The target was the FAD assembly factor SdhE from Gammaproteobacteria.

Target sequence: MISNEERNRLCWRSRRGVLELDLLLGPFIQEMYEALTPEQRKTYALLLEQEDTDLLDWFARKKVAENDSLQKLVDIILDHA

Starting nanobody, numbered sequentially along the chain: QVQLQESGGGLVQPGGSLRLSCAASGFTFSTYRDSWVRQAPGEGREWVSSIRGSTGSTYYADSVKGRFTIARDNVKNTLYLLMDSLKSDDTAVYYCARLVVTSDGSLRAYWGQGTQVTVSS

In silico complex, binder last:
Amino acid sequence: MISNEERNRLCWRSRRGVLELDLLLGPFIQEMYEALTPEQRKTYALLLEQEDTDLLDWFARKKVAENDSLQKLVDIILDHA
Amino acid sequence: QVQLQESGGGLVQPGGSLRLSCAASGFTFSTYRDSWVRQAPGEGREWVSSIRGSTGSTYYADSVKGRFTIARDNVKNTLYLLMDSLKSDDTAVYYCARLVVTSDGSLRAYWGQGTQVTVSS
């Protein structure tokens, strides 16, 4: 295991127990952590604190995230997937 | 209509190898990402590996990197997981999953019933 505590914590928290989210978030953060800016990593941490139902609605494009930084990250995650 | 069916699981000794297969049928959407996930008794599901539909790029969880290989045969519409250097910690039911982009741009996941892999001396 790589000893980057932030990366490890984000990867662990990306396991949501909802298959669509698990297949989207886990691979994203493992692939993209190093490419994200520090601010984007903070935004990802905030995204992980949202309810799974809100996340599913955002990724299904049923809702737009009210935070512009969150919505930009949602778009990046969907483009990467 | 859509179906994923895993096969190839079994009992193997530590250090052994297995090849899992996942036959896909009935899909009319673009495949975004095919994945393997696993679940040990009494534990949550753990993402294992993915292959990206658009590029064929492969990705692995840290726990399996260097030991497992994901592959896809687009002609047969079949996903594989080649598992080498198996350890007792790899014991789990293995599921394949397909993440697709529907016609309205939404992501949707489908998964099969799973195949049991048991690593025991």

All structures and binding outcomes here were predicted by computation, and none was measured.

## Mutant 1

S35I+S50A+L107W was a far poorer predicted binder than the start. Binder S35 had grazed target L23, S50 had grazed P27, and L107 in CDR3 had lain at the edge of target L24, F59 and L78. The mutant could not be placed reliably, so the cause remained unclear.

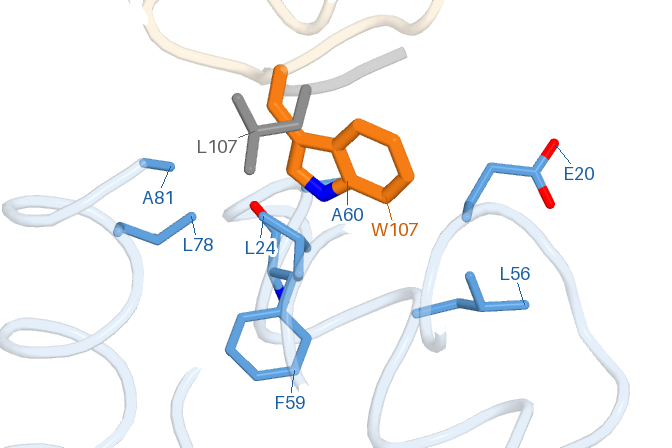
L107W near target L24, F59 and L78, with the old side chain gray, the new one orange and target residues blue. Throughout, dashed lines are the polar contacts of just the one model drawn; some don't hold up in repeat predictions, and the text doesn't count them.

## Mutant 2

R33T+S50R+R52E was predicted to diminish binding. It removed the binder's R33 salt bridge to target E31 and the R52 side chain that had hydrogen-bonded to the backbone of target D79 and H80. No dependable complex emerged, but glutamate would be ill suited to donating those bonds.

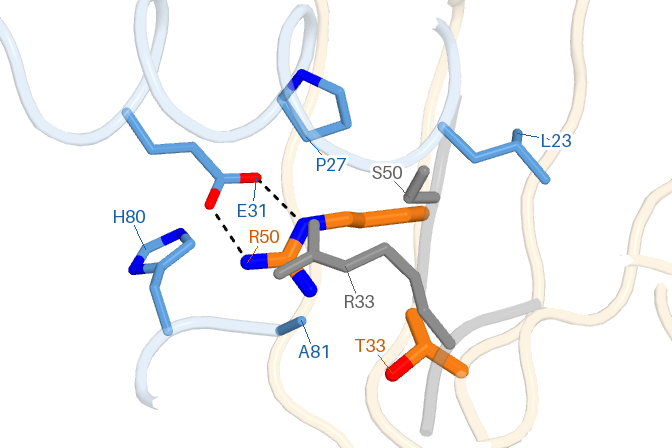
S50R and R33T with target P27, E31 and H80.

## Mutant 3

R33Y+T55D+G105S gave a better predicted binder and became the best design so far. In CDR1, Y33 traded the salt bridge for packing against target P27 and A81 and a hydrogen bond to H80. Binder D55 made no lasting contact and S105 only brushed target A60, so the ring was the likeliest contributor, although it was not tested alone.

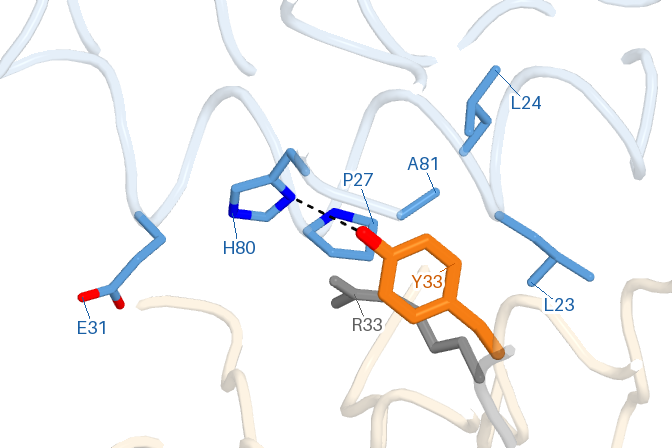
R33Y among target P27, E31, H80 and A81.

## Mutant 4

Y33F+R52K+L107G was expected to be a much weaker binder than mutant 3. Binder Y33 and R52 had both hydrogen-bonded to target H80, while L107 had rested on target E20 and F59. Without a credible pose, the missing hydroxyl, guanidinium and leucine side chain could not be weighed separately.

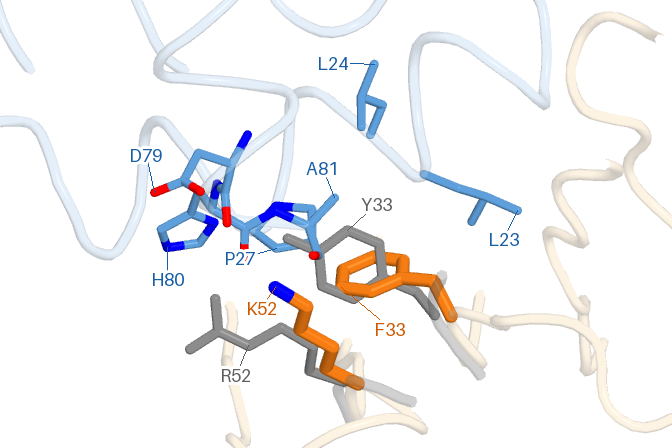
Y33F and R52K overlaid on the earlier pose, near target P27, H80 and A81.

## Mutant 5

Predicted binding diminished sharply with S54G+L107G+A109R, and the complex was left uncertain. Binder S54 had made no regular contact, but A109 had sat against target L19 and E20, its backbone hydrogen-bonded to E20. Arginine may have crowded that close approach, while glycine removed the side chain at binder position 107.

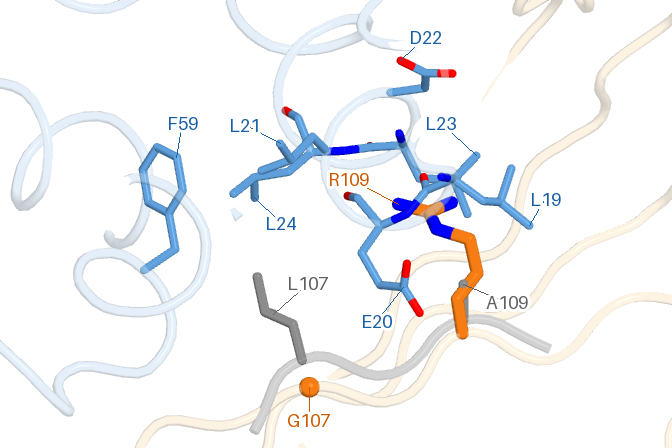
A109R and L107G overlaid on the earlier pose, near target L19, E20 and F59.

## Mutant 6

Y32E+Y33V+L107Y made a far poorer predicted binder, with no trustworthy placement. Both CDR1 tyrosines had leaned on target A81, the last residue of the chain. Losing their rings and bringing an acid near that terminus may have hurt, as may the bulkier residue in CDR3.

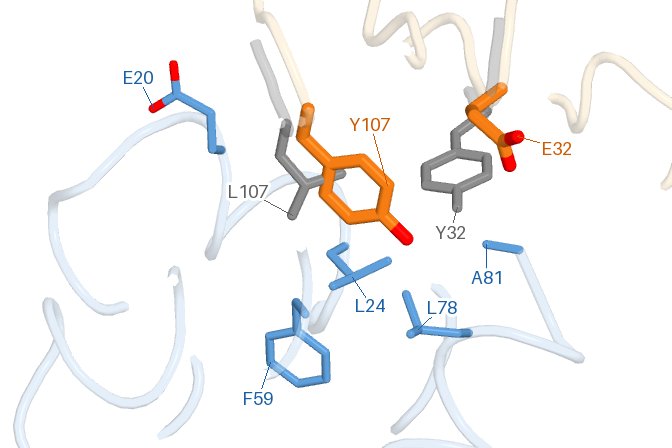
L107Y and Y32E overlaid on the earlier pose, near target E20, F59 and A81.

## Mutant 7

Y32W+S105T+L107T was predicted to diminish binding greatly. It enlarged the ring facing target A81, altered a marginal contact with A60, and put a short polar residue where leucine had met target E20 and F59. The model was too uncertain to show which mattered.

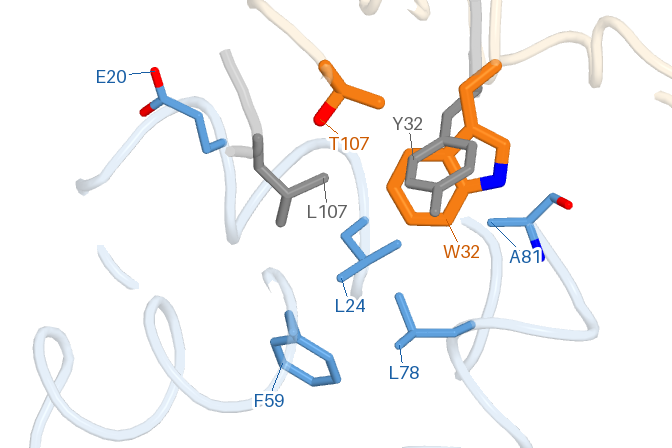
Y32W and L107T overlaid on the earlier pose, near target E20, F59 and A81.

## Mutant 8

With S35G+Y59W+L107F, a much weaker binder was expected. Binder S35 had hardly reached target L23, whereas Y59 in CDR2 had lain across target P27, E31 and H80. The two larger side chains may have fitted badly, but there was no reliable structure to confirm it.

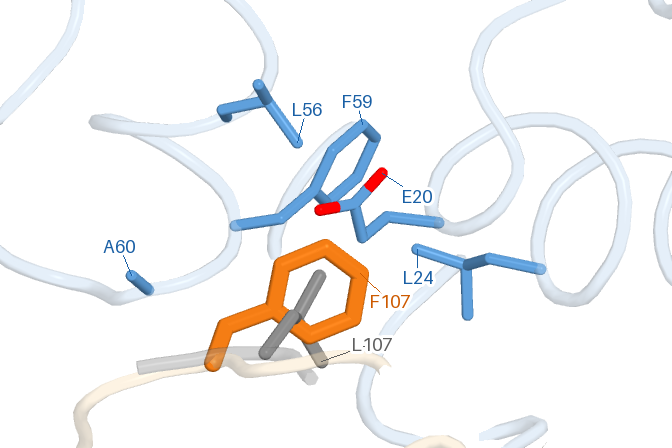
L107F with target E20, L24 and F59.

## Mutant 9

Y33L+A97T+D104E was a poorer predicted binder than mutant 3. Binder L33 reached target L23 and kept A81 but lost P27 and H80. In CDR3, T97 only skimmed target L23, where alanine had nestled, and E104 stayed clear of the target. New backbone hydrogen bonds to target D79 and H80 apparently did not offset these changes and the lost framework contacts with target R15, G17 and G26.

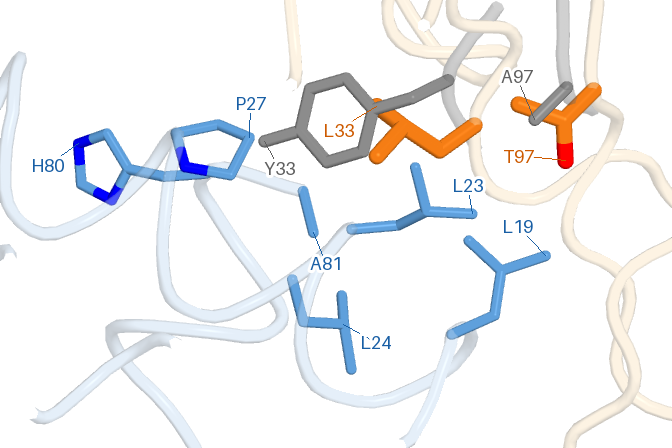
Y33L and A97T with target L23, P27, H80 and A81.

## Mutant 10

F29D+S57K was expected to be a weaker binder. In CDR2, K57 gained a salt bridge to target E31, while binder position 29 had no steady contact before or after, so the contacts did not explain the decline. F29 usually helps anchor a nanobody's CDR1, and aspartate may have unsettled that loop.

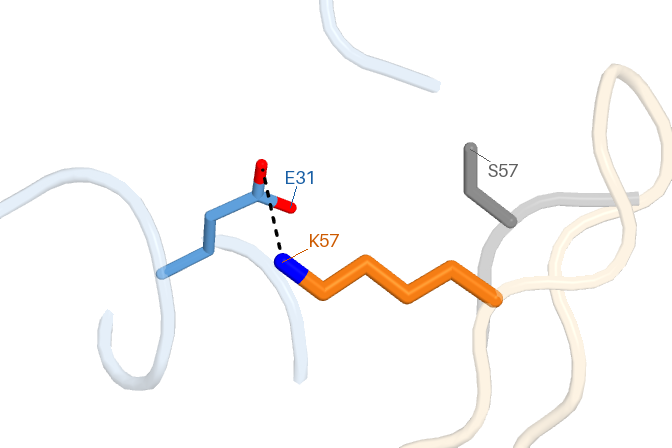
S57K beside target E31.

## Mutant 11

Y33D+S54T+L107Y was predicted to diminish binding severely and yielded no convincing complex. Binder position 54 had been outside the interface. Aspartate was probably a poor replacement for the ring lying against nonpolar target P27 and A81, though the leucine beside target F59 was also gone.

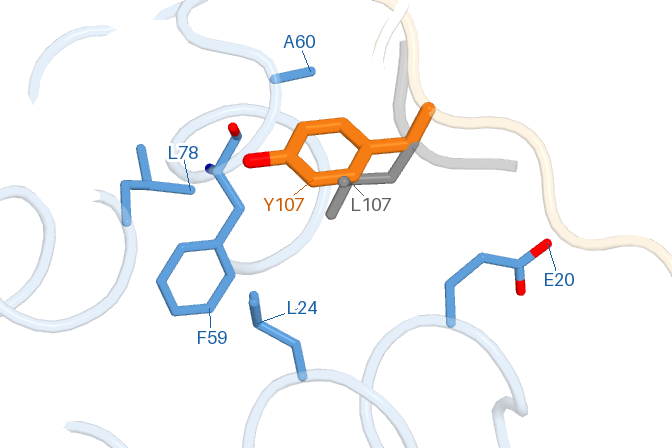
L107Y overlaid on the earlier pose, near target E20, L24 and F59.

## Mutant 12

Y32L+S57K+D104E was predicted to boost binding and replaced mutant 3 as the best design so far. Binder L32 kept the contact with target A81, K57 again paired with target E31, and E104 remained unengaged. Binder Y59 also gained a hydrogen bond to target H80. The added charge pair plausibly helped, which pointed to F29D as the liability in mutant 10.

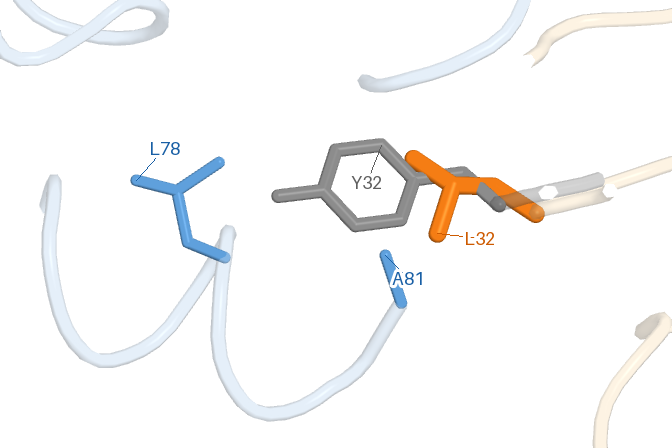
Y32L beside target L78 and A81.

## Mutant 13

L32H+S35A+L107I was a far poorer predicted binder than mutant 12. Binder H32 let go of target A81, while A35, like serine, scarcely met target L23. Binder I107 settled against target L24 and L78, away from E20 and F59, and framework R45 lost target R15 and L19. Changes so far apart suggested that the nanobody had shifted.

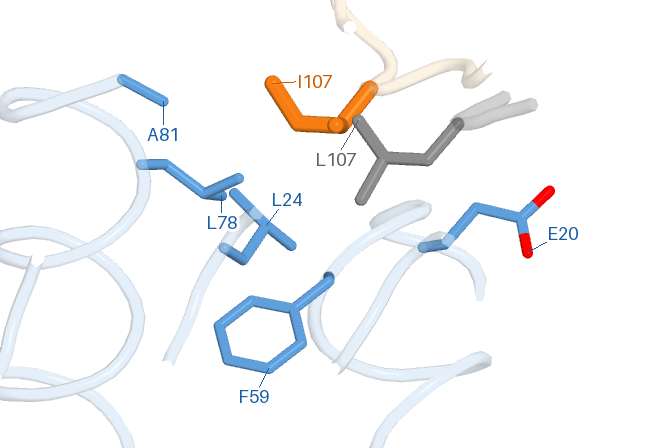
L107I with target E20, L24, F59 and L78.

## Mutant 14

A much weaker binder was expected from L99F+L107T+R108N, all in CDR3. Binder L99 had fitted against target E20, L23 and L24, while L107 and R108 made only glancing contacts. A rigid ring may have been too large for that helix face, but the mutant's position was unresolved.

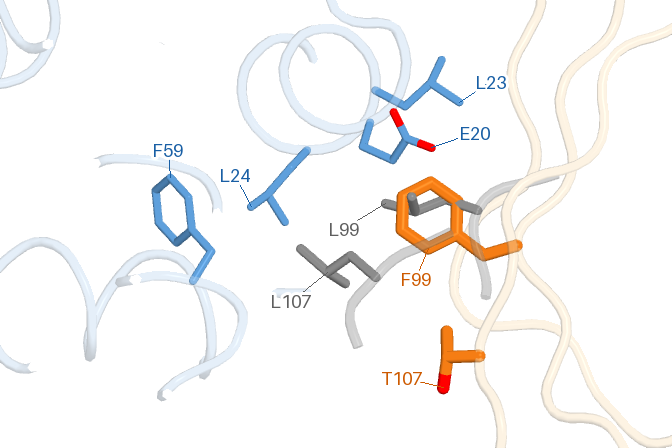
L99F and L107T overlaid on the earlier pose, near target E20, L23 and L24.

## Mutant 15

L32I+R52G+A109R greatly diminished predicted binding and left no dependable pose. Binder L32 and R52 had both touched target A81, and glycine could not reproduce the R52 hydrogen bond to the backbone of target H80. As in mutant 5, arginine may also have lacked room beside target L19 and E20.

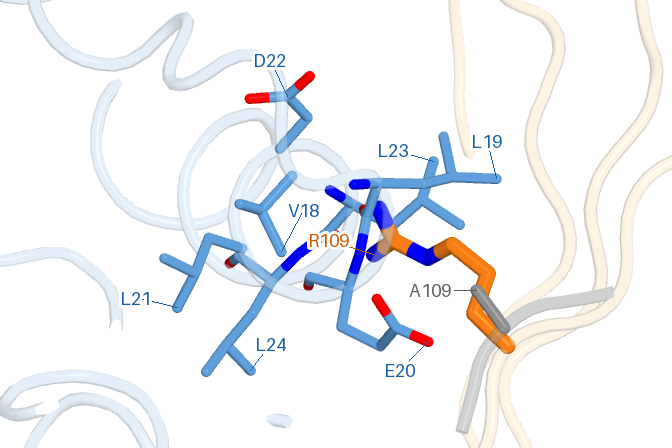
A109R overlaid on the earlier pose, near target L19, E20 and L23.

## Mutant 16

K57T+L107K was a far poorer predicted binder. Binder T57 lost the salt bridge to target E31, and the hydrogen bond from binder Y59 to target H80 passed to Y33. Binder K107 hydrogen-bonded to the backbone of target F59 but brought a charge into a partly nonpolar patch. Either substitution could have been responsible.

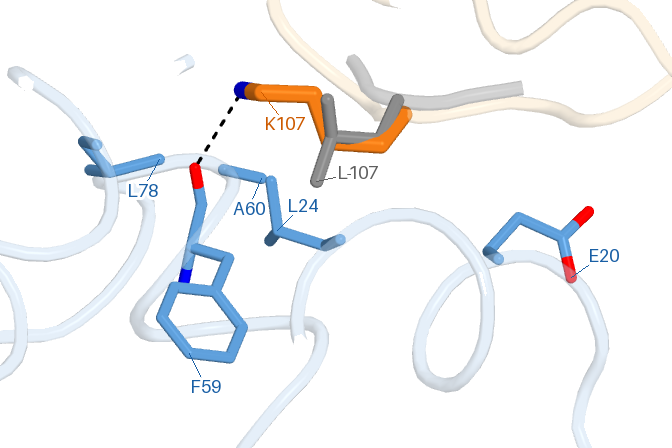
L107K with target E20, L24 and F59.

## Mutant 17

Y33F+Y59L was expected to be a stronger binder than mutant 12 and became the best design so far. Binder F33 kept target P27 and A81 but lost L24. Binder L59 kept target P27 and E31 but lost H80, and R52 gained a salt bridge to E31. Nonpolar side chains seemed sufficient around the proline, and the smaller leucine may have let R52 approach the acid. The result also made Y33F a less likely culprit in mutant 4.

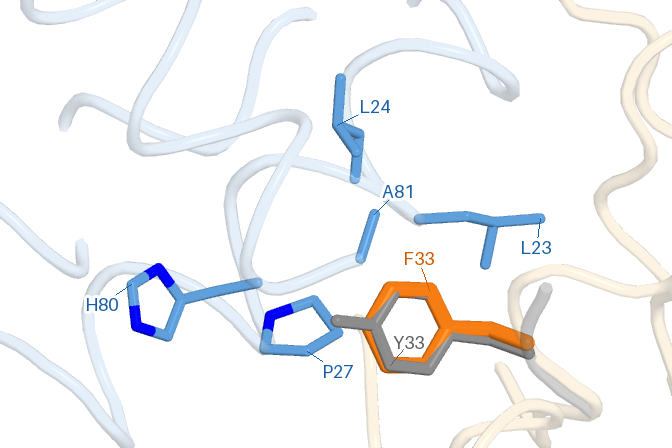
Y33F with target L24, P27, H80 and A81.

## Mutant 18

L59F+L99V+S106G was predicted to diminish binding steeply relative to mutant 17. Binder F59 retained target P27 and E31, and G106 stayed peripheral, but V99 held only target L23, losing E20 and L24. Framework contacts with target R15 and G26 were also lost. Valine's shorter reach was a plausible cause, despite new contacts from binder R52 to target H80 and from L107 to E20.

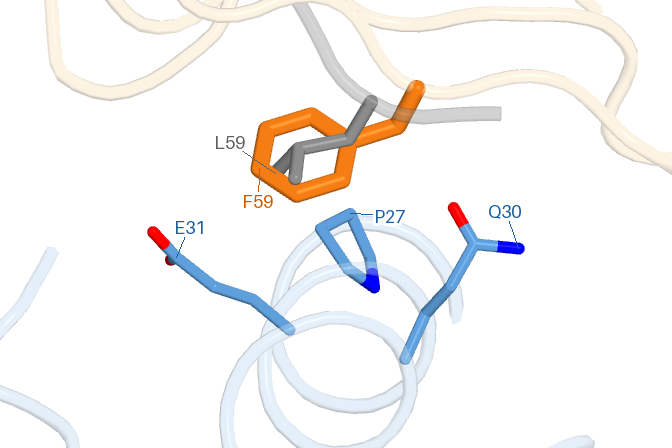
L59F with target P27, Q30 and E31.

## Final design

Mutant 17 was the best overall and a far better predicted binder than the start, with moderate confidence in its modelled interface. It carried Y32L+R33F+T55D+S57K+Y59L+D104E+G105S.

Final sequence: QVQLQESGGGLVQPGGSLRLSCAASGFTFSTLFDSWVRQAPGEGREWVSSIRGSDGKTLYADSVKGRFTIARDNVKNTLYLLMDSLKSDDTAVYYCARLVVTSESSLRAYWGQGTQVTVSS

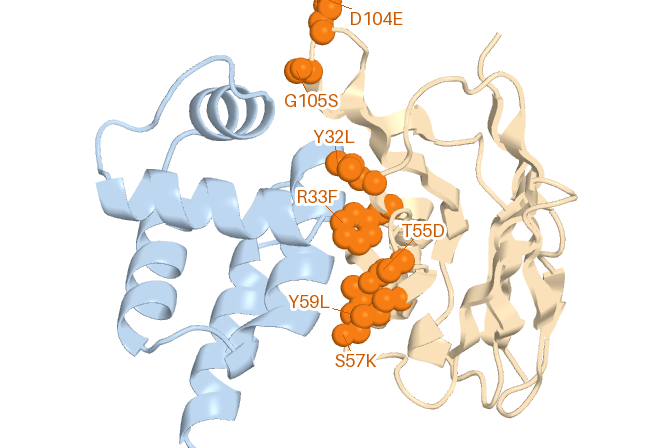
The final complex, with the target pale blue, the binder pale orange and side chains that differ from the start as orange spheres.

## What the predictions favored

The predictions favored nonpolar packing around target P27 and A81, supplied by an aromatic ring at binder position 33 and leucines at 32 and 59, with binder R52 and K57 pairing with target E31. Along target L19, E20, L23 and L24, they favored small residues at binder positions 97 and 109 and leucine at 99. The unchanged framework completed the interface: G44 to E46 met target R15, W47 lay on G26, P27 and Q30, D62 paired with R7, and W111 covered L19.

They disfavored acids at binder positions 29, 32, 33 and 52, arginine at 109, and replacement of R52 or L99. Every mutant that replaced L107 was a far poorer predicted binder, although its light contacts did not explain why. Because substitutions always came in groups, each of these preferences remained an inference.